Designing a minibinder for a Streptomyces carrier domain

The starting design is a helical minibinder of 84 residues that rests its first, fourth and fifth helices against a carrier domain-containing protein from Streptomyces. Every structure and outcome here is predicted, and none comes from measurement.

Target sequence: MSRRETIKAVVSEMVEEVAGEPRDFDDTELLVDQLGLRSLHLARITALLEVELDLDPFAELVPITGIRTVEDLYRAYDLAADPPAGGAEAPGAAPAAPGTTPVPPATTAREAALRARELRTRARGGQE

Starting design: SPYEEALFMLQLIRAIVEVYPELKEEFKGKEEVENVIPPRVFISFVRSLSKEQVIEIVREALEEVPKDSKLYIYFMKILKVLKQ

Backbone model:
Amino acid sequence: MSRRETIKAVVSEMVEEVAGEPRDFDDTELLVDQLGLRSLHLARITALLEVELDLDPFAELVPITGIRTVEDLYRAYDLAADPPAGGAEAPGAAPAAPGTTPVPPATTAREAALRARELRTRARGGQE
Amino acid sequence: SPYEEALFMLQLIRAIVEVYPELKEEFKGKEEVENVIPPRVFISFVRSLSKEQVIEIVREALEEVPKDSKLYIYFMKILKVLKQ
């Protein structure tokens, strides 16, 4: 099953729980305002997707507040699976410069993705 | 399962406490909460939210956990502190 199919399946499970029956929906429908999901459902979705995909795009790549649709989830997890190229990984050089650089999120996101992966590995003994 | 649901809720509580320093004092000595290692994804999730959005999640959780549970007590503590 592809990553996007997995995302759609997890969201679809939550939508079915809320609706009380299976419901088809477009990937562009609003998760909260149109599909009836609540913030706690979004937390469950991210936990399930971390288990299924071994990815956390919200560590430093994408703010969860920017997720309004399944398409938004696709983009977030695509970024997590293939983060920005290593050209933004000049370690220490860019952070040492003053904060005048206009787009710091890309560099920060890479560092956070690496730290999130490291923390999951370290936390394995306390999960369950 | 009831065990997995309880663990999910404890992990969520632990992540919220990690993000909000004022909650660390409120949960000092609560080893059930302090000893849970929060999933990084939950810390990331909570960190991305405004305090008001976190309050809404807490209210949603209070609707799902049994009112006679420690989880209910913990979420009520969070709610009281964040609404100050």

The binder's Phe8, Val41, Phe42 and Phe45 cover a target helix that includes Leu40, Ala43, Thr46 and Ala47. At one end of it, binder Ile57 and Glu60 meet target Ser39, and salt bridges to target Arg38 and Arg44 lie nearby. Each candidate carries one or more replacements in the binder and is compared with its parent, the best design so far.

1. What does changing leucine 7 to asparagine do? Predicted binding stays about the same, and the parent is kept. Neither side chain makes lasting contact with the target from this spot on the first helix, which probably explains the indifference.

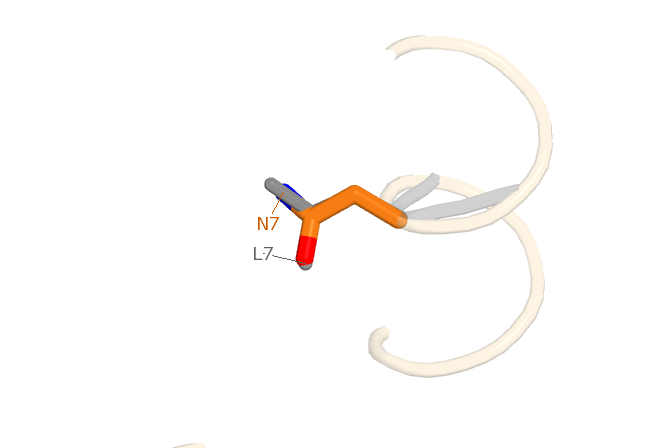
Leucine 7 to asparagine, with the old side chain gray and the new one orange; target residues, blue in other close-ups, are too distant to appear. Each close-up shows one of several predicted models, with close polar atoms joined by dashes; the discussion ignores those that don't recur across predictions.

2. How does isoleucine 57 to glutamine fare? This candidate is far less likely to bind, by the model. In the parent's fifth helix, Ile57 rests against target Ser39, whereas the candidate cannot be placed reliably. A polar amide may be a poor substitute for hydrocarbon in this space.

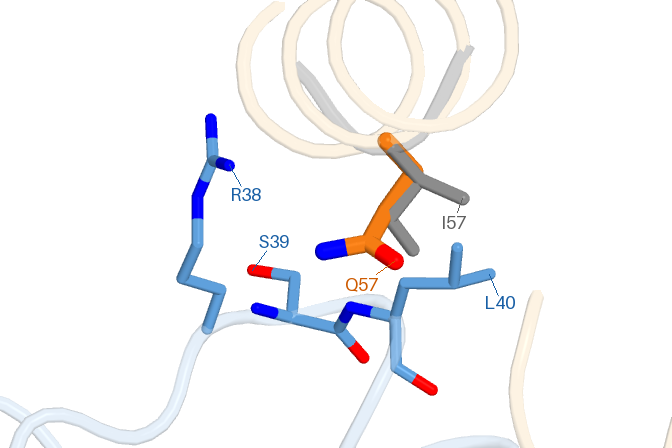
Isoleucine 57 to glutamine, overlaid on the parent's pose beside target Arg38, Ser39 and Leu40.

3. Does serine 44 to asparagine, in the fourth helix, make a difference? The calculation has no real preference, so serine stays. The binder shifts, and asparagine keeps the hydrogen bond to target Asp56 and the contact with Ala59 while losing Phe58. Either small polar residue seems able to serve the aspartate.

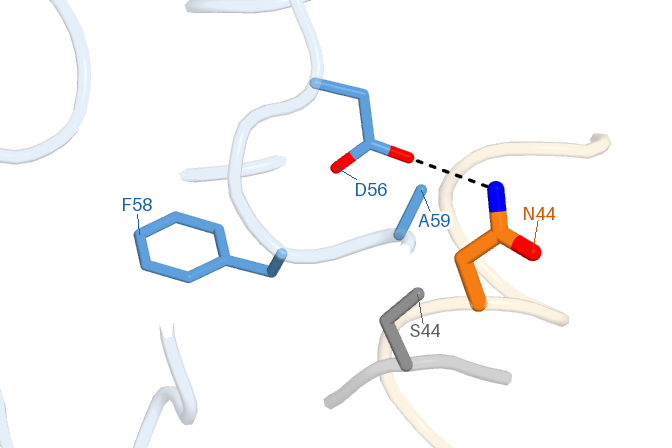
Serine 44 to asparagine, with target Asp56, Phe58 and Ala59.

4. What follows from changing glutamate 60 to valine? Predicted binding is much weaker. From the fifth helix, Glu60 lies against target Arg38, Ser39 and Leu40 and hydrogen bonds to the backbone of the last two. Valine's side chain cannot form such bonds, a likely reason the candidate finds no convincing position.

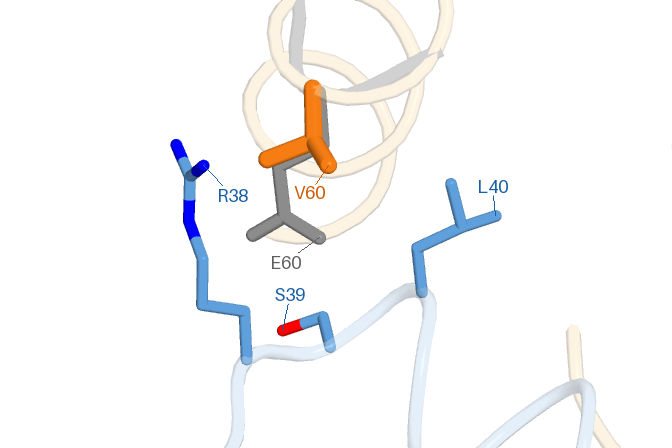
Glutamate 60 to valine, overlaid on the parent's pose near target Arg38, Ser39 and Leu40.

5. And glutamate 60 to asparagine? The calculation strongly disfavors this too, leaving the binder's placement uncertain. Asparagine can form hydrogen bonds, but it is one carbon shorter than glutamate and may not reach the backbone of target Ser39 and Leu40.

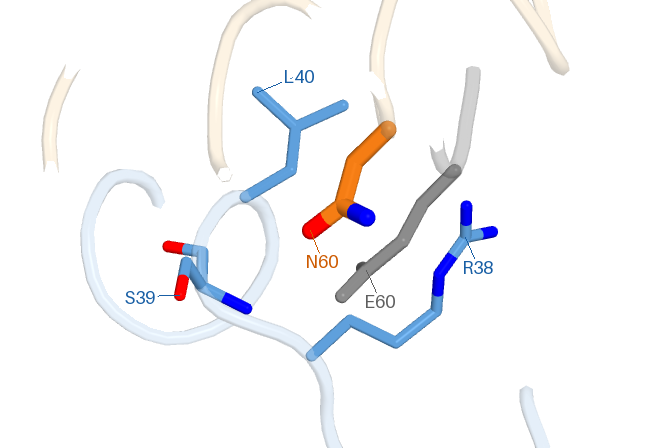
Glutamate 60 to asparagine, with target Arg38, Ser39 and Leu40.

6. Does changing glutamine 53 to threonine matter? The modelled interaction is essentially unchanged, and the parent remains. Gln53, in the fifth helix, only grazes target Thr65. Threonine loses that touch as the binder shifts, suggesting it contributes little.

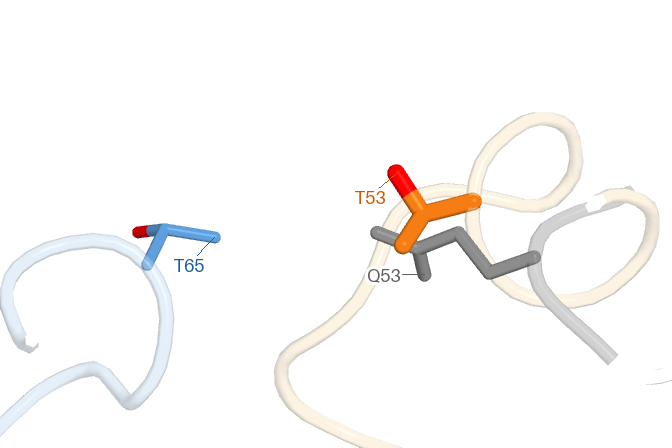
Glutamine 53 to threonine, with target Thr65.

7. What about phenylalanine 42 to leucine? Predicted binding is much stronger, and this candidate becomes the parent. Where phenylalanine meets only target Ala47 from the fourth helix, leucine contacts both Ala43 and Ala47, and binder Phe8 now reaches Ala47 too. The smaller side chain probably lets the helices nest more closely over these alanines.

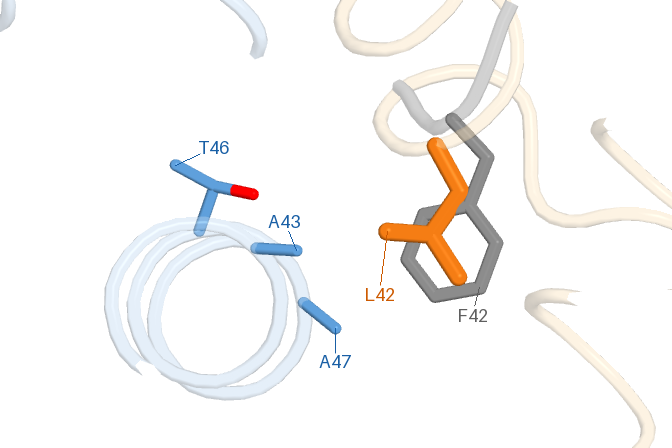
Phenylalanine 42 to leucine, with target Ala43, Thr46 and Ala47.

8. What comes of combining phenylalanine 8 to tyrosine, valine 41 to tyrosine, phenylalanine 45 to tyrosine and serine 48 to threonine? The set is predicted to destabilize the complex greatly, and no dependable arrangement emerges. The parent's Phe8, Val41 and Phe45 cover the target helix from Leu40 to Glu50, while its Ser48 skims target Ile64 and Thr65. Added bulk and hydroxyls may crowd this face, though no single replacement can be blamed.

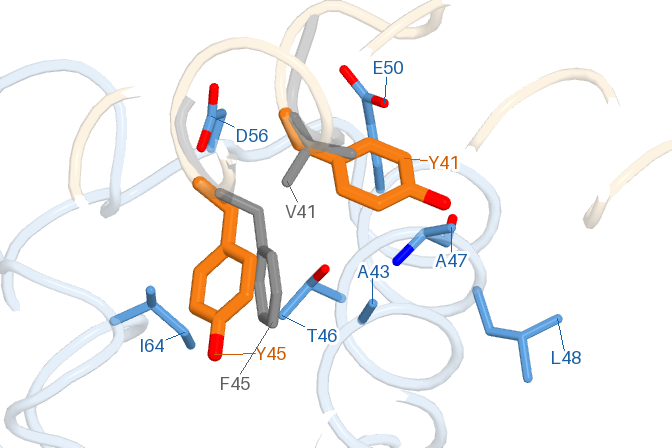
Phenylalanine 45 to tyrosine and valine 41 to tyrosine, overlaid on the parent's pose near target Ala43, Thr46, Glu50 and Ile64.

9. How does the binder respond to valine 41 to lysine, phenylalanine 45 to serine, isoleucine 57 to glutamate and glutamate 60 to phenylalanine? By the model it is far less likely to bind, and its position is unresolved. Three hydrophobic side chains turn polar or charged, and the group that bonds to the backbone of target Ser39 and Leu40 disappears. Any of these could contribute.

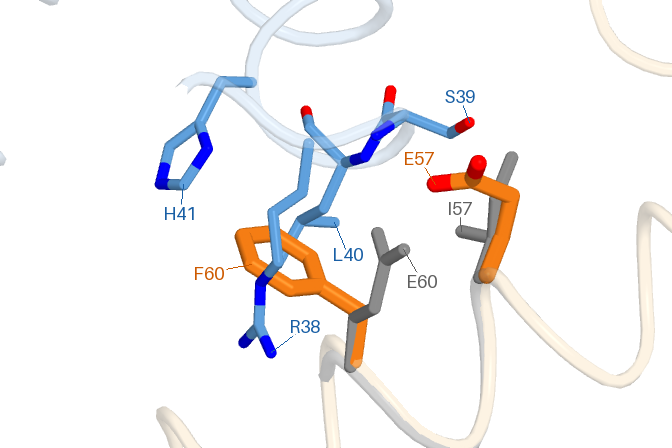
Glutamate 60 to phenylalanine and isoleucine 57 to glutamate, overlaid on the parent's pose near target Arg38 through His41.

10. Where do phenylalanine 8 to isoleucine, phenylalanine 45 to isoleucine, serine 48 to aspartate and glutamate 63 to arginine lead? The modelled interaction gets much weaker, with no trustworthy placement. Both rings over target Ala43 are gone, and a positive charge replaces the salt bridge partner of target Arg38. Lost packing and repulsion are plausible causes that cannot be separated here.

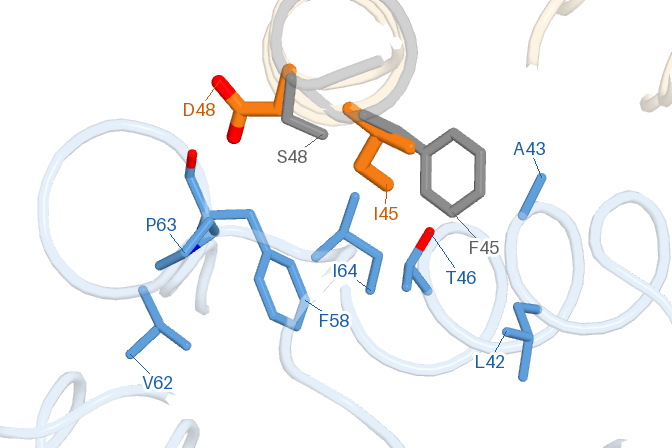
Phenylalanine 45 to isoleucine and serine 48 to aspartate, overlaid on the parent's pose near target Leu42, Ala43, Thr46 and Ile64.

11. What is the effect of glutamate 60 to tyrosine? Predicted binding is far weaker, and the binder has no clear seat. Tyrosine's hydroxyl sits beyond a rigid ring, probably in the wrong place to reproduce glutamate's bonds to the backbone of target Ser39 and Leu40.

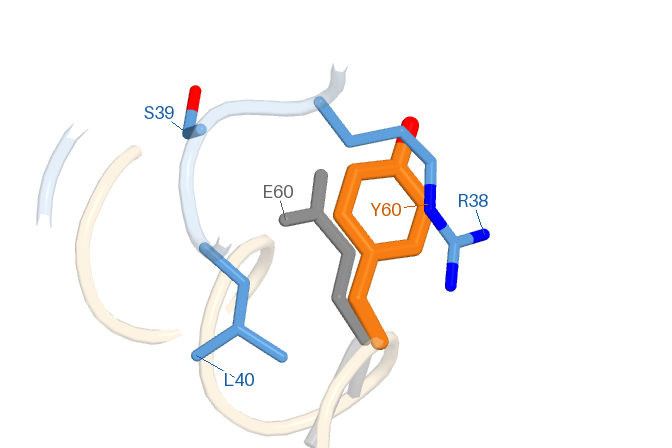
Glutamate 60 to tyrosine, overlaid on the parent's pose beside target Arg38, Ser39 and Leu40.

12. How does phenylalanine 45 to methionine compare? The calculation favors it, making it the new parent. Methionine keeps target Ala43 and Ile64 but gives up target Leu42 and Thr46. As the binder shifts, its Ser44 leaves target Phe58, its Val41 reaches target Ala47, and the backbones of its Arg40 and Val41 hydrogen bond to target Glu50. The benefit may come from this repositioning.

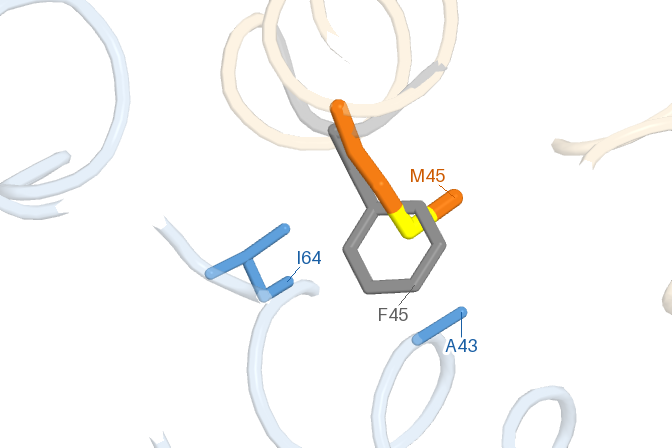
Phenylalanine 45 to methionine, with the old binder overlaid on the new pose beside target Ala43 and Ile64.

13. What happens on changing serine 48 to glycine? The modelled interaction gets much weaker. Ser48 only brushes target Ile64, and glycine makes no lasting contact, so local contacts explain little. However, the binder moves and its Phe8 loses target Leu40, Ala43 and Ala47, which may account for the cost in this parent.

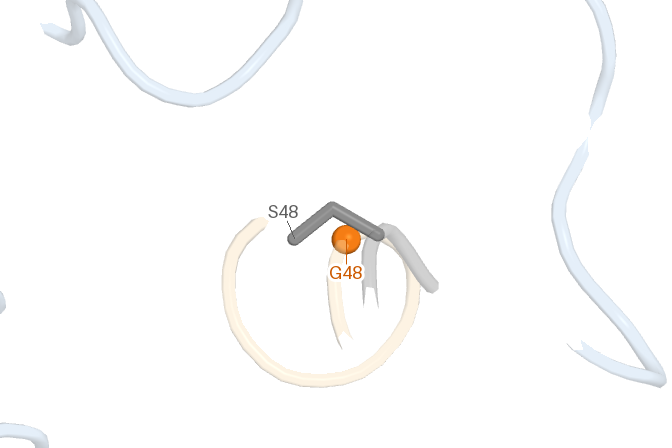
Serine 48 to glycine, with the old binder overlaid on the new pose and no target residue near enough to draw.

14. What of phenylalanine 8 to aspartate, glutamine 11 to leucine, valine 41 to histidine and leucine 42 to glutamine? Together they are strongly disfavored by the calculation, which yields no reliable complex. The parent's Gln11 scarcely meets the target, but the other three all contact target Ala47. Making that patch polar is a likely cause, although the individual effects are unknown.

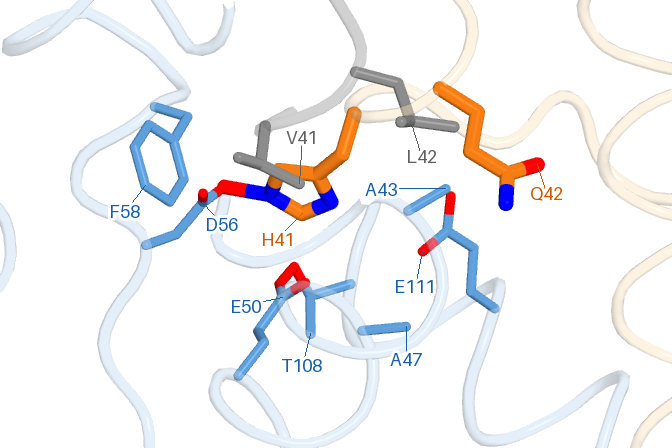
Valine 41 to histidine and leucine 42 to glutamine, with target residues including Ala43, Ala47, Glu50 and Asp56.

15. What comes of methionine 45 to phenylalanine, serine 48 to glycine, isoleucine 57 to leucine and glutamate 60 to glutamine? The combination is predicted to stabilize the complex and becomes the parent. In a shifted pose, Phe45 regains target Leu42 and Thr46, while Gly48 skims target Ile64 and Thr65. Leu57 preserves the packing against target Ser39 and Leu40, and Gln60 the bonds to their backbone. No replacement earns the credit alone. Since methionine 45 and serine 48 are each preferred in earlier single comparisons, context appears to matter.

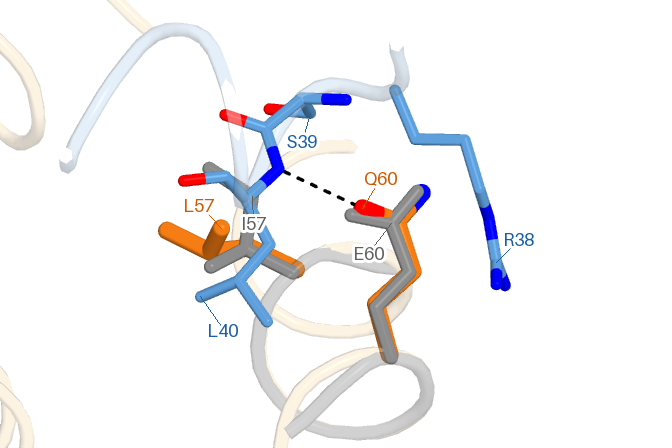
Glutamate 60 to glutamine and isoleucine 57 to leucine, with the old binder overlaid on the new pose near target Arg38, Ser39 and Leu40.

16. Does valine 41 to serine alter the picture? Predicted binding holds about level, so valine stays. Serine still contacts target Glu50 and Asp56, and adds hydrogen bonds to Glu50 and the Thr46 backbone. At this polar edge, those bonds may offset the loss of valine's packing against Thr46.

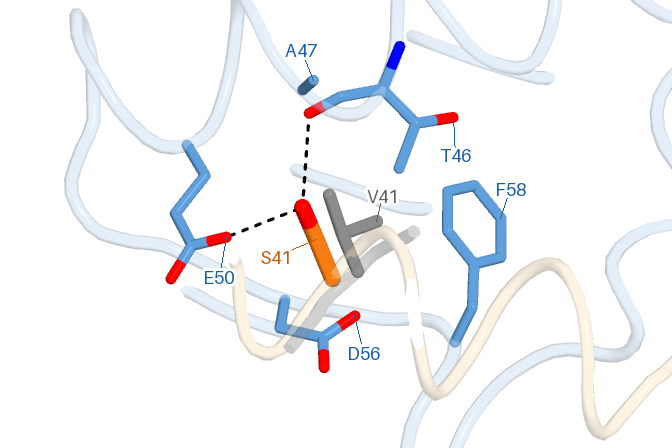
Valine 41 to serine, with target Thr46, Ala47, Glu50, Asp56 and Phe58.

17. How does glutamine 60 to tryptophan turn out? The candidate is less likely to bind, by the model. Tryptophan still lies against target Arg38 but loses the Leu40 contact and the backbone hydrogen bonds. Binder Glu63 also loses its salt bridge to Arg38. The large ring apparently cannot make up for these polar interactions.

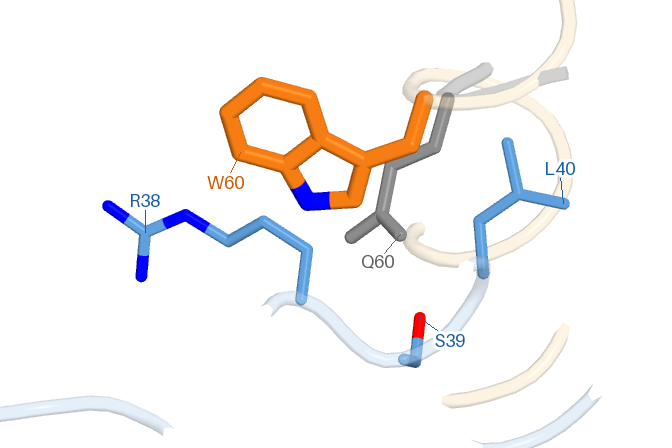
Glutamine 60 to tryptophan, with target Arg38, Ser39 and Leu40.

18. What does leucine 49 to serine do, in the loop after the fourth helix? The modelled interaction gets weaker. Leucine lightly touches target Ser39, Ile64 and Thr65, whereas serine holds no contact, and binder Phe45 loses target Thr46. New salt bridges from binder Glu4 to target Arg120 and Arg124 do not compensate. Leucine may help support the neighboring packing.

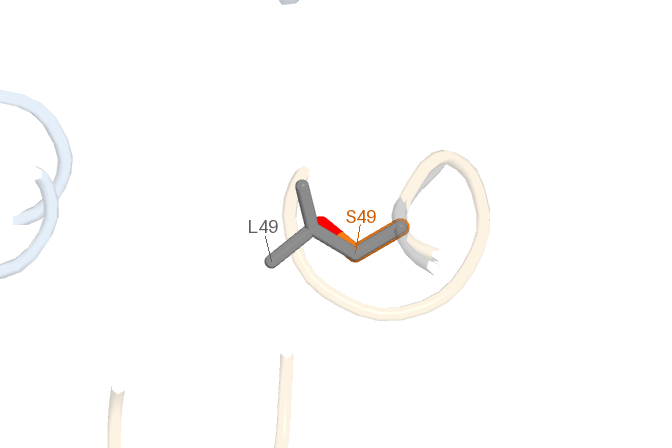
Leucine 49 to serine, with the old binder overlaid on the new pose and no target residue in drawing range.

19. What results from phenylalanine 8 to asparagine? Predicted binding is much weaker. The ring spans target Leu40, Ala43, Arg44 and Ala47, while asparagine keeps hold of none of them and the binder shifts. A short polar side chain seems unable to cover this broad patch.

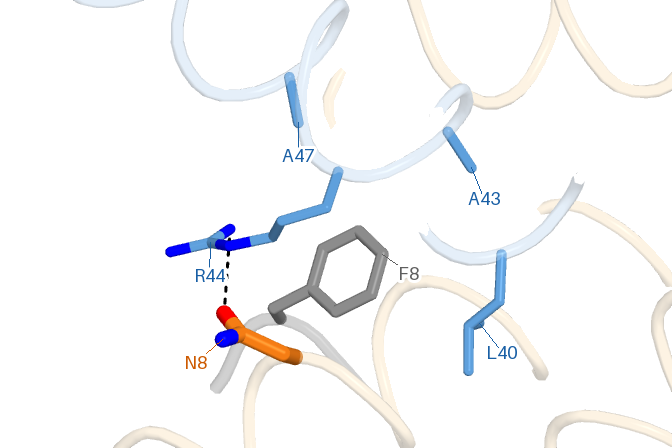
Phenylalanine 8 to asparagine, with target Leu40, Ala43, Arg44 and Ala47.

The best design overall is candidate 15: SPYEEALFMLQLIRAIVEVYPELKEEFKGKEEVENVIPPRVLISFVRGLSKEQVIELVRQALEEVPKDSKLYIYFMKILKVLKQ

It differs from the start by phenylalanine 42 to leucine, serine 48 to glycine, isoleucine 57 to leucine and glutamate 60 to glutamine. Its predicted binding is much stronger than the starting design's, and its interface is modelled with confidence.

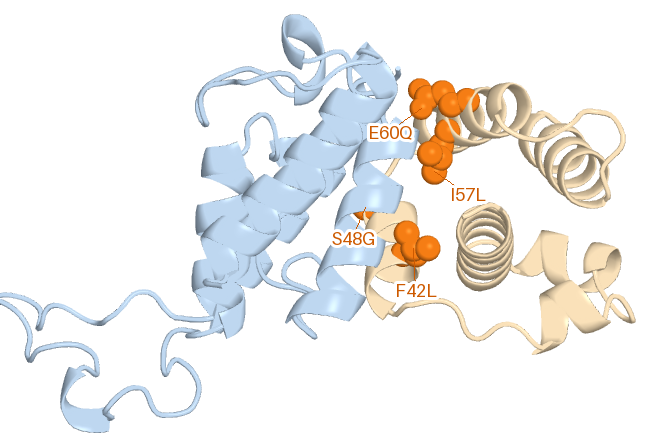
The final complex, with the target pale blue, the binder pale orange and the side chains that differ from the start as orange spheres.

The predictions favor a fitted hydrophobic face over target Leu40, Ala43 and Ala47, with phenylalanine at binder position 8 and leucine rather than phenylalanine at 42. Binder position 45 reaches target Ile64 with phenylalanine or methionine, depending on context. Isoleucine or leucine suits binder position 57, and leucine is preferred to serine at 49.

They also favor glutamate or glutamine at binder position 60, apparently for the length and shape to hydrogen bond with the backbone of target Ser39 and Leu40, alongside a salt bridge from binder Glu63 to target Arg38. The edge near target Glu50 and Asp56 is more forgiving, accepting valine or serine at binder position 41 and serine or asparagine at 44. The choices to avoid, by the model, are polar replacements such as asparagine at 8 or glutamine at 57, and short or aromatic side chains at 60. Glycine at 48 calls for care, since it is strongly disfavored alone and favored only as part of a combination.